# Editing a minibinder against a DUF427 protein

The surface this binder covers includes the target's N-terminal strand and a neighbouring patch of aromatic and aliphatic side chains. The target is a DUF427 domain-containing protein from leotiomyceta, and the binder is an 87-residue minibinder.

Target sequence: MPHVTATFNGKVIAEAEKWEYVEGNIYFPPDSVDQSVLSKSRLTTSCPWKGMASYYNINVDGKEAQDAAWYYPEPLTDKAAPIKDHVAFCR

Starting binder: DSNGETLYFDEKVGEDDITVIIEPMEPDEDYFSVELYRNGKLHAEFRMTDEDYDQFMNLASDEEVSYAQILQWIVDEFGIKGIEVVD

Computed backbone of the complex, before any changes:
């Protein structure tokens, strides 16, 4: 059974046995993500079929990565519905 | 290195417990390092290109693809010796 972890600064910040893989990015279900290390960013971007992405900053033990995660709260198309609120991480 | 996404693929094949670990690509590399363990012992190390990784991830996320099929693809694509994939 496959599973995937995301690690930042030595800490596992997401872990899932079920995820979405879209355009080369792993999208973690929101309940698989450690929300305590995330804070809202002002950044948004637009995708023609996924919609507007909102971004998080990540902070683990004082190390911060700005605009290092994103999600789609309001998917624009039915095709994008499966990734609603799923979190993807920048490298 | 502490950042990135690691993929774990665990499957029992016949009497063997197989674990494949795909490490995140390091900033100065153009490949993913992969370790394959058989019954907890390192059996093979190999590399995946971006194309190999994308294929693996598409197979791993496809509900119609069995784990045996994924392992067979790994064995064939990367020339892994000593593992017999059975259904």
């Amino acid at each position: 059974m496959p599973h995937v972890t995301a690690t930042f600064n030595g800490k596992v910040i997401a872990e899932a046995e079920k995820w979405e893989y879209v355009e080369g990015n792993i999208y973690f279900p929101p309940d698989s993500v450690d929300q305590s290390v995330l804070s809202k960013s002002r950044l948004t971007t637009s995708c023609p079929w996924k919609g507007m992405a909102s971004y998080y900053n990540i902070n683990v033990d004082g190390k911060e990565a700005q605009d290092a995660a994103w999600y789609y709260p309001e998917p624009l198309t039915d095709k994008a519905a499966p990734i609603k609120d799923h979190v993807a991480f920048c490298r | 290195d502490s950042n990135g996404e690691t993929l774990y693929f665990d499957e029992k094949v016949g009497e063997d417990d197989i674990t494949v670990i795909i490490e995140p690509m390091e900033p100065d590399e153009d490949y993913f390092s992969v370790e394959l363990y058989r019954n907890g012992k390192l059996h093979a190390e190999f590399r995946m290109t971006d194309e190999d990784y994308d294929q693996f991830m598409n197979l791993a996320s496809d509900e119609e693809v069995s784990y045996a099929q994924i392992l067979q693809w790994i064995v064939d694509e990367f020339g892994i010796k000593g593992i017999e994939v059975v259904d």

At the start, the binder's first strand pairs with the target's through backbone hydrogen bonds, while its first helix lies against target W19, Y21 and I26. All structures here are computed, and every verdict on binding is a prediction from a modelled interface, not a measurement. Each mutant is made from the running best and compared with it.

## 1. Binder position 3

Does N to Q at position 3 compromise recognition of the target?

Prediction: No, recognition is about the same. The longer amide in this loop still rests on target F8 but gives up a hydrogen bond to the backbone of target N9, which appears dispensable. The edit is not kept.

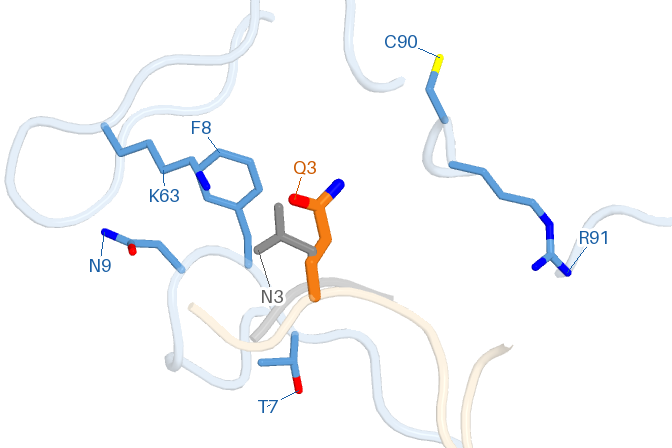
N to Q at position 3 near target F8 and N9, with the old side chain gray, the new one orange and target residues blue. The close-ups each come from a single predicted structure, whose polar contacts are dashed; the discussion ignores those that don't recur across predictions.

## 2. Binder position 7

Would L to Y at position 7 make the binder hold the target any differently?

Prediction: No, essentially no differently. Either side chain on this first-strand site lies against target W19, so a ring seems to offer no advantage. Binder E11 gains contact with target P2, while binder Y67 loses contact with target M1. Leucine stays.

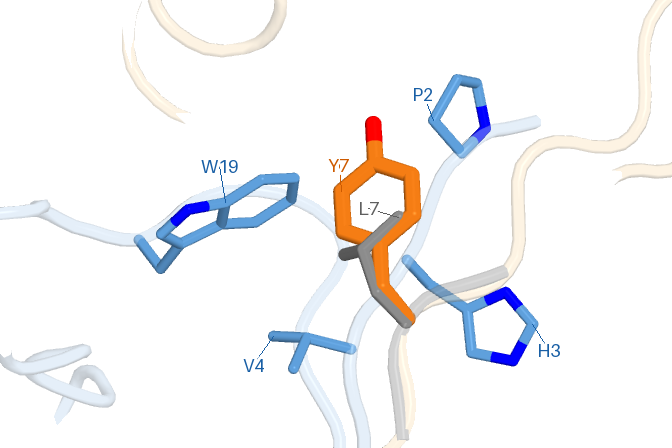
L to Y at position 7, with target P2, H3, V4 and W19.

## 3. Binder position 25

Is binding lost with M to A at position 25?

Prediction: Yes, binding declines, and methionine stays. Neither residue in this loop touches the target steadily, so the contacts do not explain the result. Methionine may help support the binder's own fold.

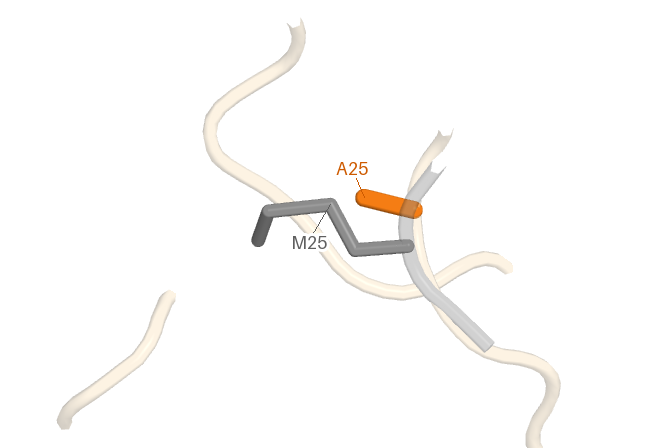
M to A at position 25, with no target residue close enough to draw.

## 4. Binder position 57

Tighter or looser binding after M to E at position 57?

Prediction: Looser, so the edit is dropped. From the first helix, methionine packs against target W19, Y21 and I26. Glutamate hydrogen-bonds to W19 and still touches Y21, but loses I26. A polar bond is probably poor compensation for putting a charge on this hydrophobic patch.

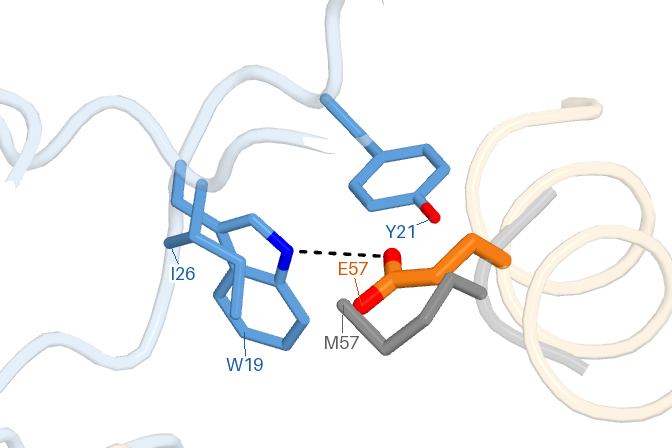
M to E at position 57, with target W19, Y21 and I26.

## 5. Binder position 58

Does N to I at position 58 compromise recognition of the target?

Prediction: No, recognition is essentially unaffected. Both side chains only graze target Y21 from the first helix, so the added hydrophobic surface seems to find little to cover. Asparagine stays.

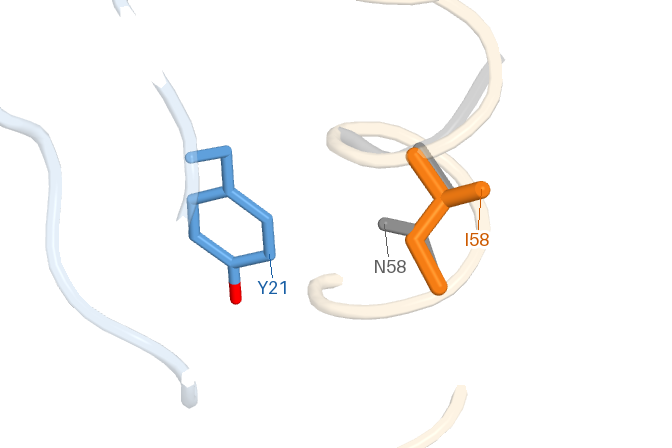
N to I at position 58, beside target Y21.

## 6. Binder position 5

Would E to K at position 5 change how the binder holds the target?

Prediction: Yes, it binds more weakly. Lysine keeps this loop residue's contacts with target A6, I26 and F28 and adds a hydrogen bond to the backbone of target F89, so the contacts alone do not explain the decline. A positive charge may be unwelcome near target R91. The edit is dropped.

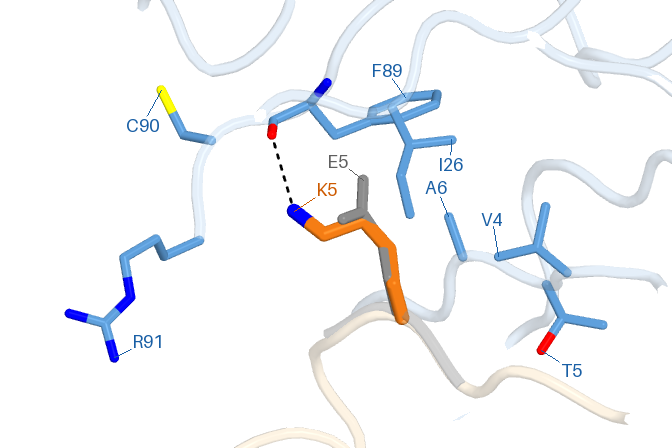
E to K at position 5, with target A6, I26, F89 and R91.

## 7. Binder position 4

Is binding lost with G to A at position 4?

Prediction: Yes, binding declines sharply, and glycine stays. The backbone hydrogen bond to target T7 survives, but binder N3 leaves target F8 and N9 and bonds to the backbone of target C90 instead. Glycine permits backbone angles that alanine disfavors, and this loop may need them.

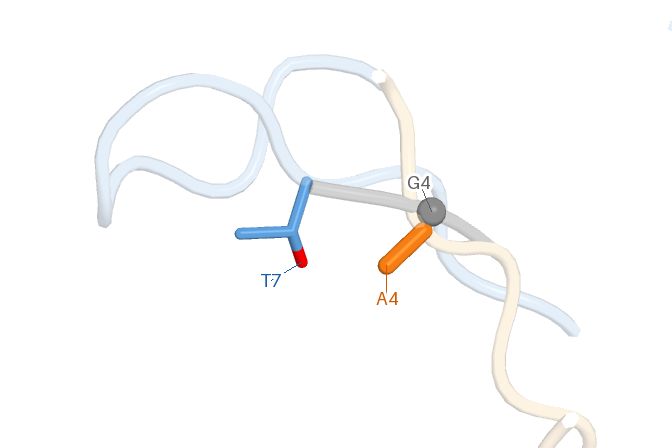
G to A at position 4, beside target T7.

## 8. Binder position 57

Tighter or looser binding after M to K at position 57?

Prediction: Much looser, so methionine stays. Lysine touches target Y21 and I26 and bonds to the backbone of target G24, but loses W19 and brings its charge close to the positive R91. Binder D54 trades its bond to target Y21 for a salt bridge with R91, binder E5 leaves target A6, and the backbone bond from binder D10 to target M1 breaks. Since both charges fare poorly here, the patch likely prefers a nonpolar partner.

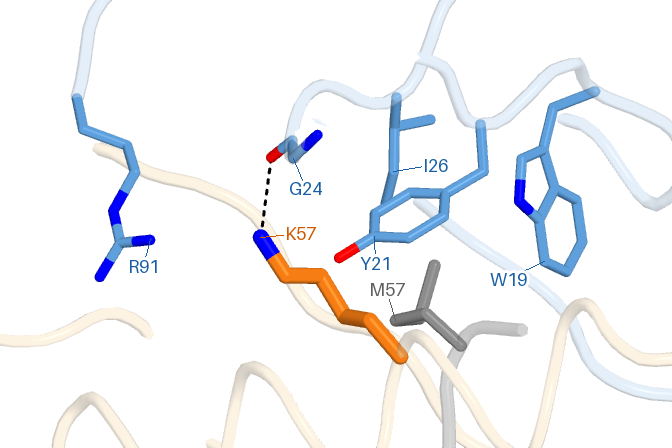
M to K at position 57, with target W19, Y21, G24, I26 and R91.

## 9. Binder position 3

Does N to F at position 3 compromise recognition of the target?

Prediction: No, recognition hardly changes. The ring lacks the bond to target N9 but lies against target A6, F8, F89 and R91, and binder E5 gains a salt bridge with R91. The extra contacts bring no clear benefit, suggesting a tolerant position. The edit is not kept.

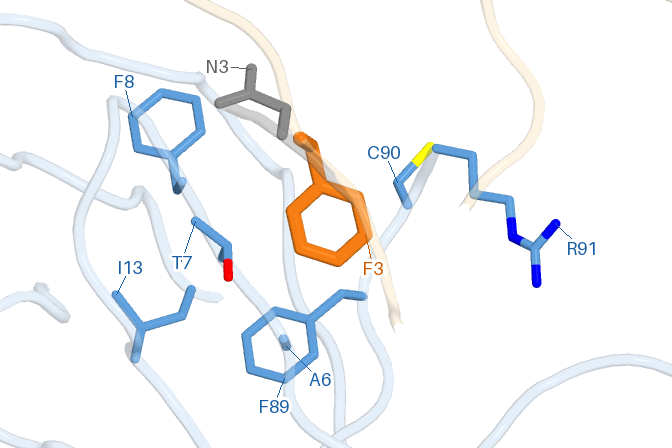
N to F at position 3, with target A6, F8, F89 and R91.

## 10. Binder position 54

Would D to I at position 54 make the binder hold the target any differently?

Prediction: Yes, more weakly. Aspartate on the first helix hydrogen-bonds to target Y21, whereas isoleucine cannot and only brushes it. The tyrosine appears to need a polar partner here, and aspartate stays.

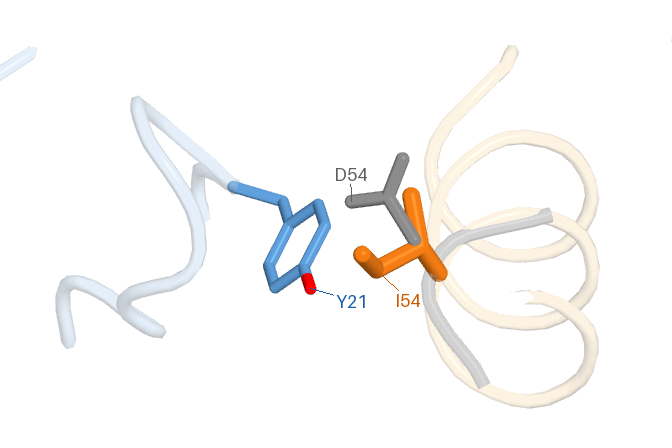
D to I at position 54, beside target Y21.

## 11. Binder position 58

Is binding lost with N to R at position 58?

Prediction: No, it is preserved. Arginine makes no lasting contact with the target, giving up even asparagine's light touch on target Y21. That touch seems to matter little. The running best is unchanged.

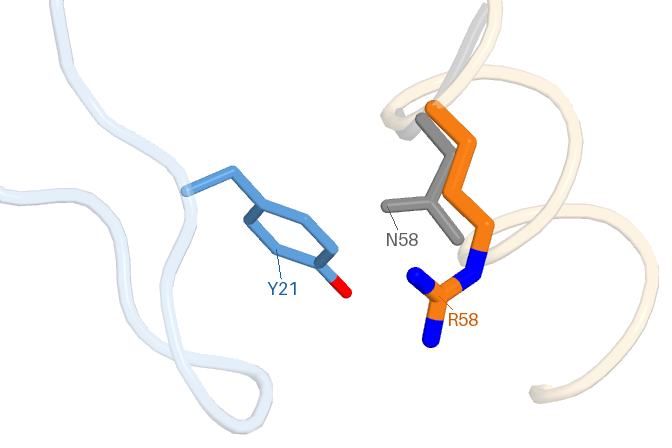
N to R at position 58, near target Y21.

## 12. Binder position 8

Tighter or looser binding after Y to K at position 8?

Prediction: Much tighter, and this mutant becomes the running best. Lysine keeps the first strand's backbone bond to target H3 but loses tyrosine's packing against it. Binder L7 now reaches target P2 and binder Y67 bonds to the backbone of target M1, while binder D10 loses its backbone bond to M1. Removing the ring may let the strands settle together better, though these small changes do not fully explain so large a gain.

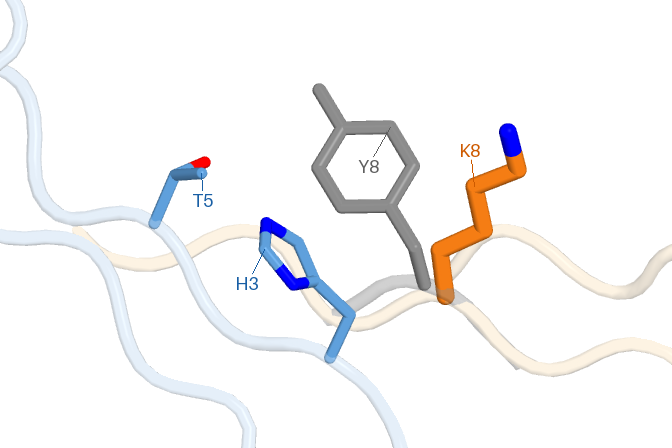
Y to K at position 8, with target H3 and T5.

## 13. Binder position 50

Does D to E at position 50 compromise recognition of the target?

Prediction: No, recognition is much the same. Aspartate on the first helix forms a salt bridge with target R91, which the longer glutamate scarcely reaches. Binder L7 also loses target P2. Neither contact seems essential, and aspartate stays.

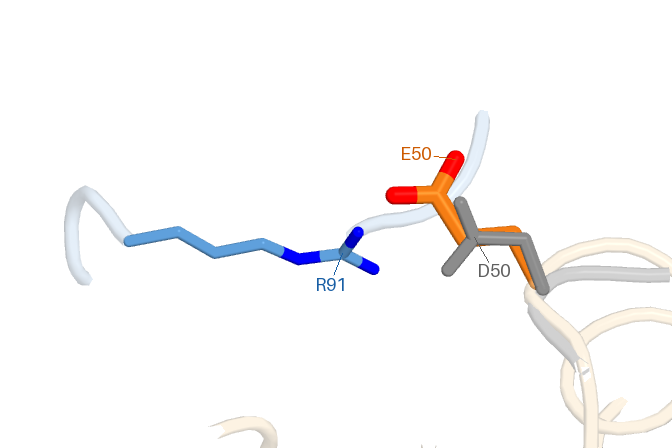
D to E at position 50, near target R91.

## 14. Binder position 54

Would D to N at position 54 change how the binder holds the target?

Prediction: No, not appreciably. Asparagine removes the charge but keeps the hydrogen bond to target Y21. Taken with the isoleucine result, this suggests that the bond matters more than the charge. The edit is not kept.

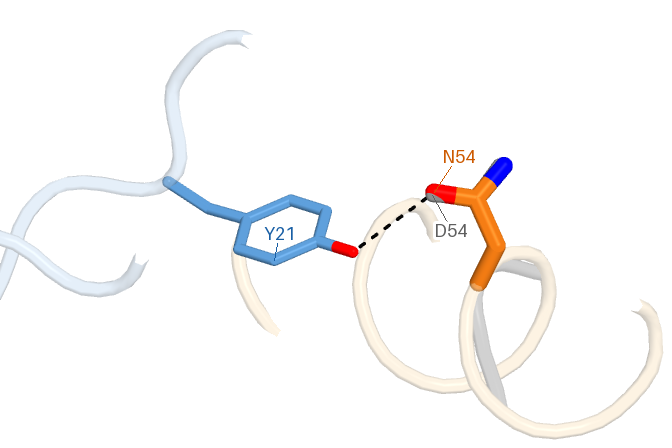
D to N at position 54, beside target Y21.

## 15. Binder position 67

Is binding lost with Y to D at position 67?

Prediction: No, it holds about level. On the second helix, aspartate keeps both the packing against target M1 and the bond to its backbone. It loses target P2, but binder I70 picks up that contact, perhaps compensating for the missing ring. Tyrosine stays.

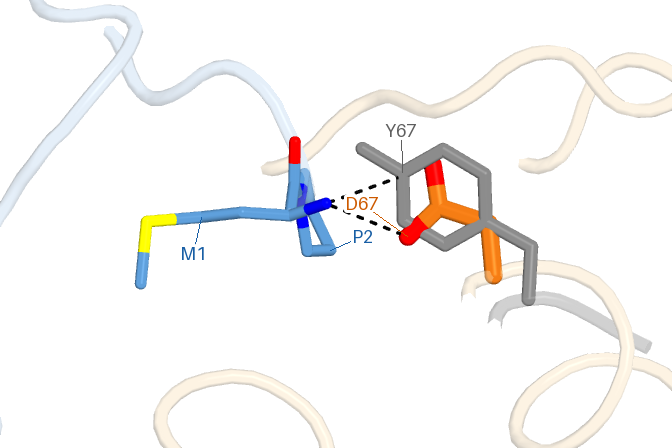
Y to D at position 67, with target M1 and P2.

## 16. Binder position 58

Tighter or looser binding after N to I at position 58, now with K8 in the binder?

Prediction: Neither, really. As before, isoleucine and asparagine both just skim target Y21, which supports reading this site as peripheral. Asparagine stays.

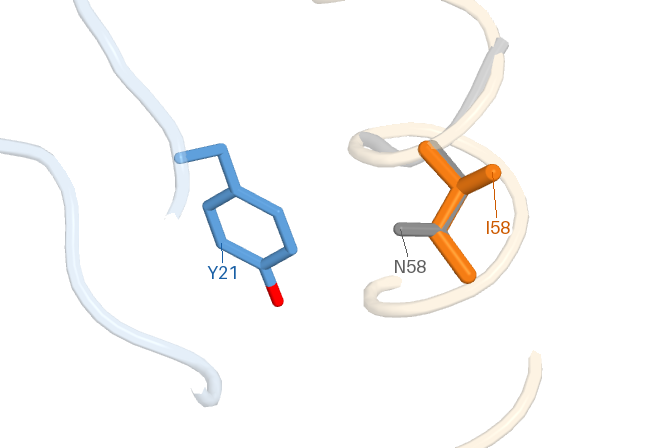
N to I at position 58, next to target Y21.

## 17. Binder position 5

Does E to P at position 5 compromise recognition of the target?

Prediction: No, recognition improves, and this mutant becomes the running best. Proline keeps target A6, leaves I26 and F28, and packs against F89 as the binder shifts position.

The strand pairing slides by two residues: binder T6 now bonds to target T7, and binder K8 to target T5. Binder L7 gains target A6, while binder G4 releases T7 and binder N3 leaves F8 and N9. Proline's rigid, nonpolar ring may suit A6 and F89 and favor this new alignment, something lysine could not offer.

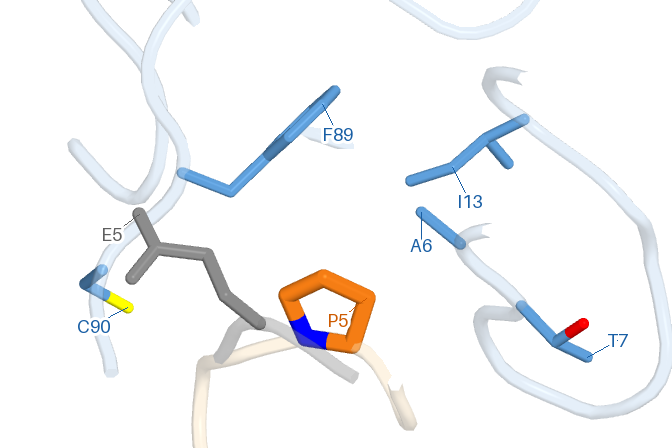
E to P at position 5, with the old binder laid onto the new pose and target A6, T7 and F89 drawn.

## What the target wants

The best design carries Y to K at position 8 and E to P at position 5. It is predicted to bind far better than the start, with a confidently modelled interface.

Final binder: DSNGPTLKFDEKVGEDDITVIIEPMEPDEDYFSVELYRNGKLHAEFRMTDEDYDQFMNLASDEEVSYAQILQWIVDEFGIKGIEVVD

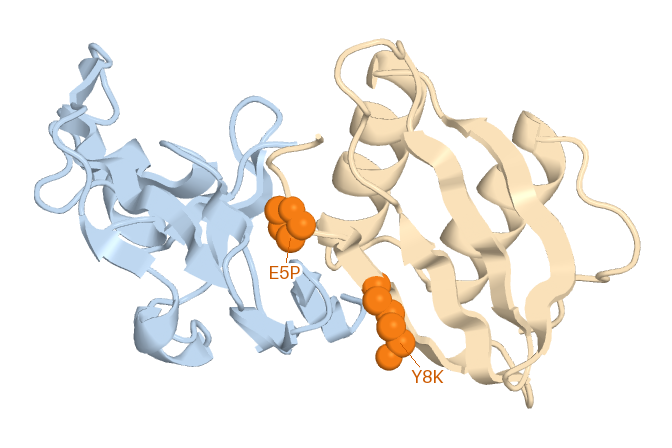
The final complex, with the target pale blue, the binder pale orange and the changed side chains as orange spheres.

The predictions favor a strand paired with the target's N-terminal strand, here through the backbones of binder T6, K8 and D10 with target T7, T5 and H3. They prefer lysine to tyrosine at binder position 8, and proline at position 5 against target A6 and F89. In the final model, binder L7 covers target A6, and binder F9, which was never edited, covers target P2, V4 and W19.

On the first helix, they favor a nonpolar side chain such as methionine at position 57, over target W19, Y21 and I26. Position 54 does best with a hydrogen-bonding partner for Y21, either aspartate or asparagine. Binder positions 3, 7, 50, 58 and 67 tolerate the edits tried, although all were tested before the pose shifted.

With the same caveat, the predictions argue against either charge at binder position 57, isoleucine at 54, lysine at 5, and alanine in place of G4 or M25.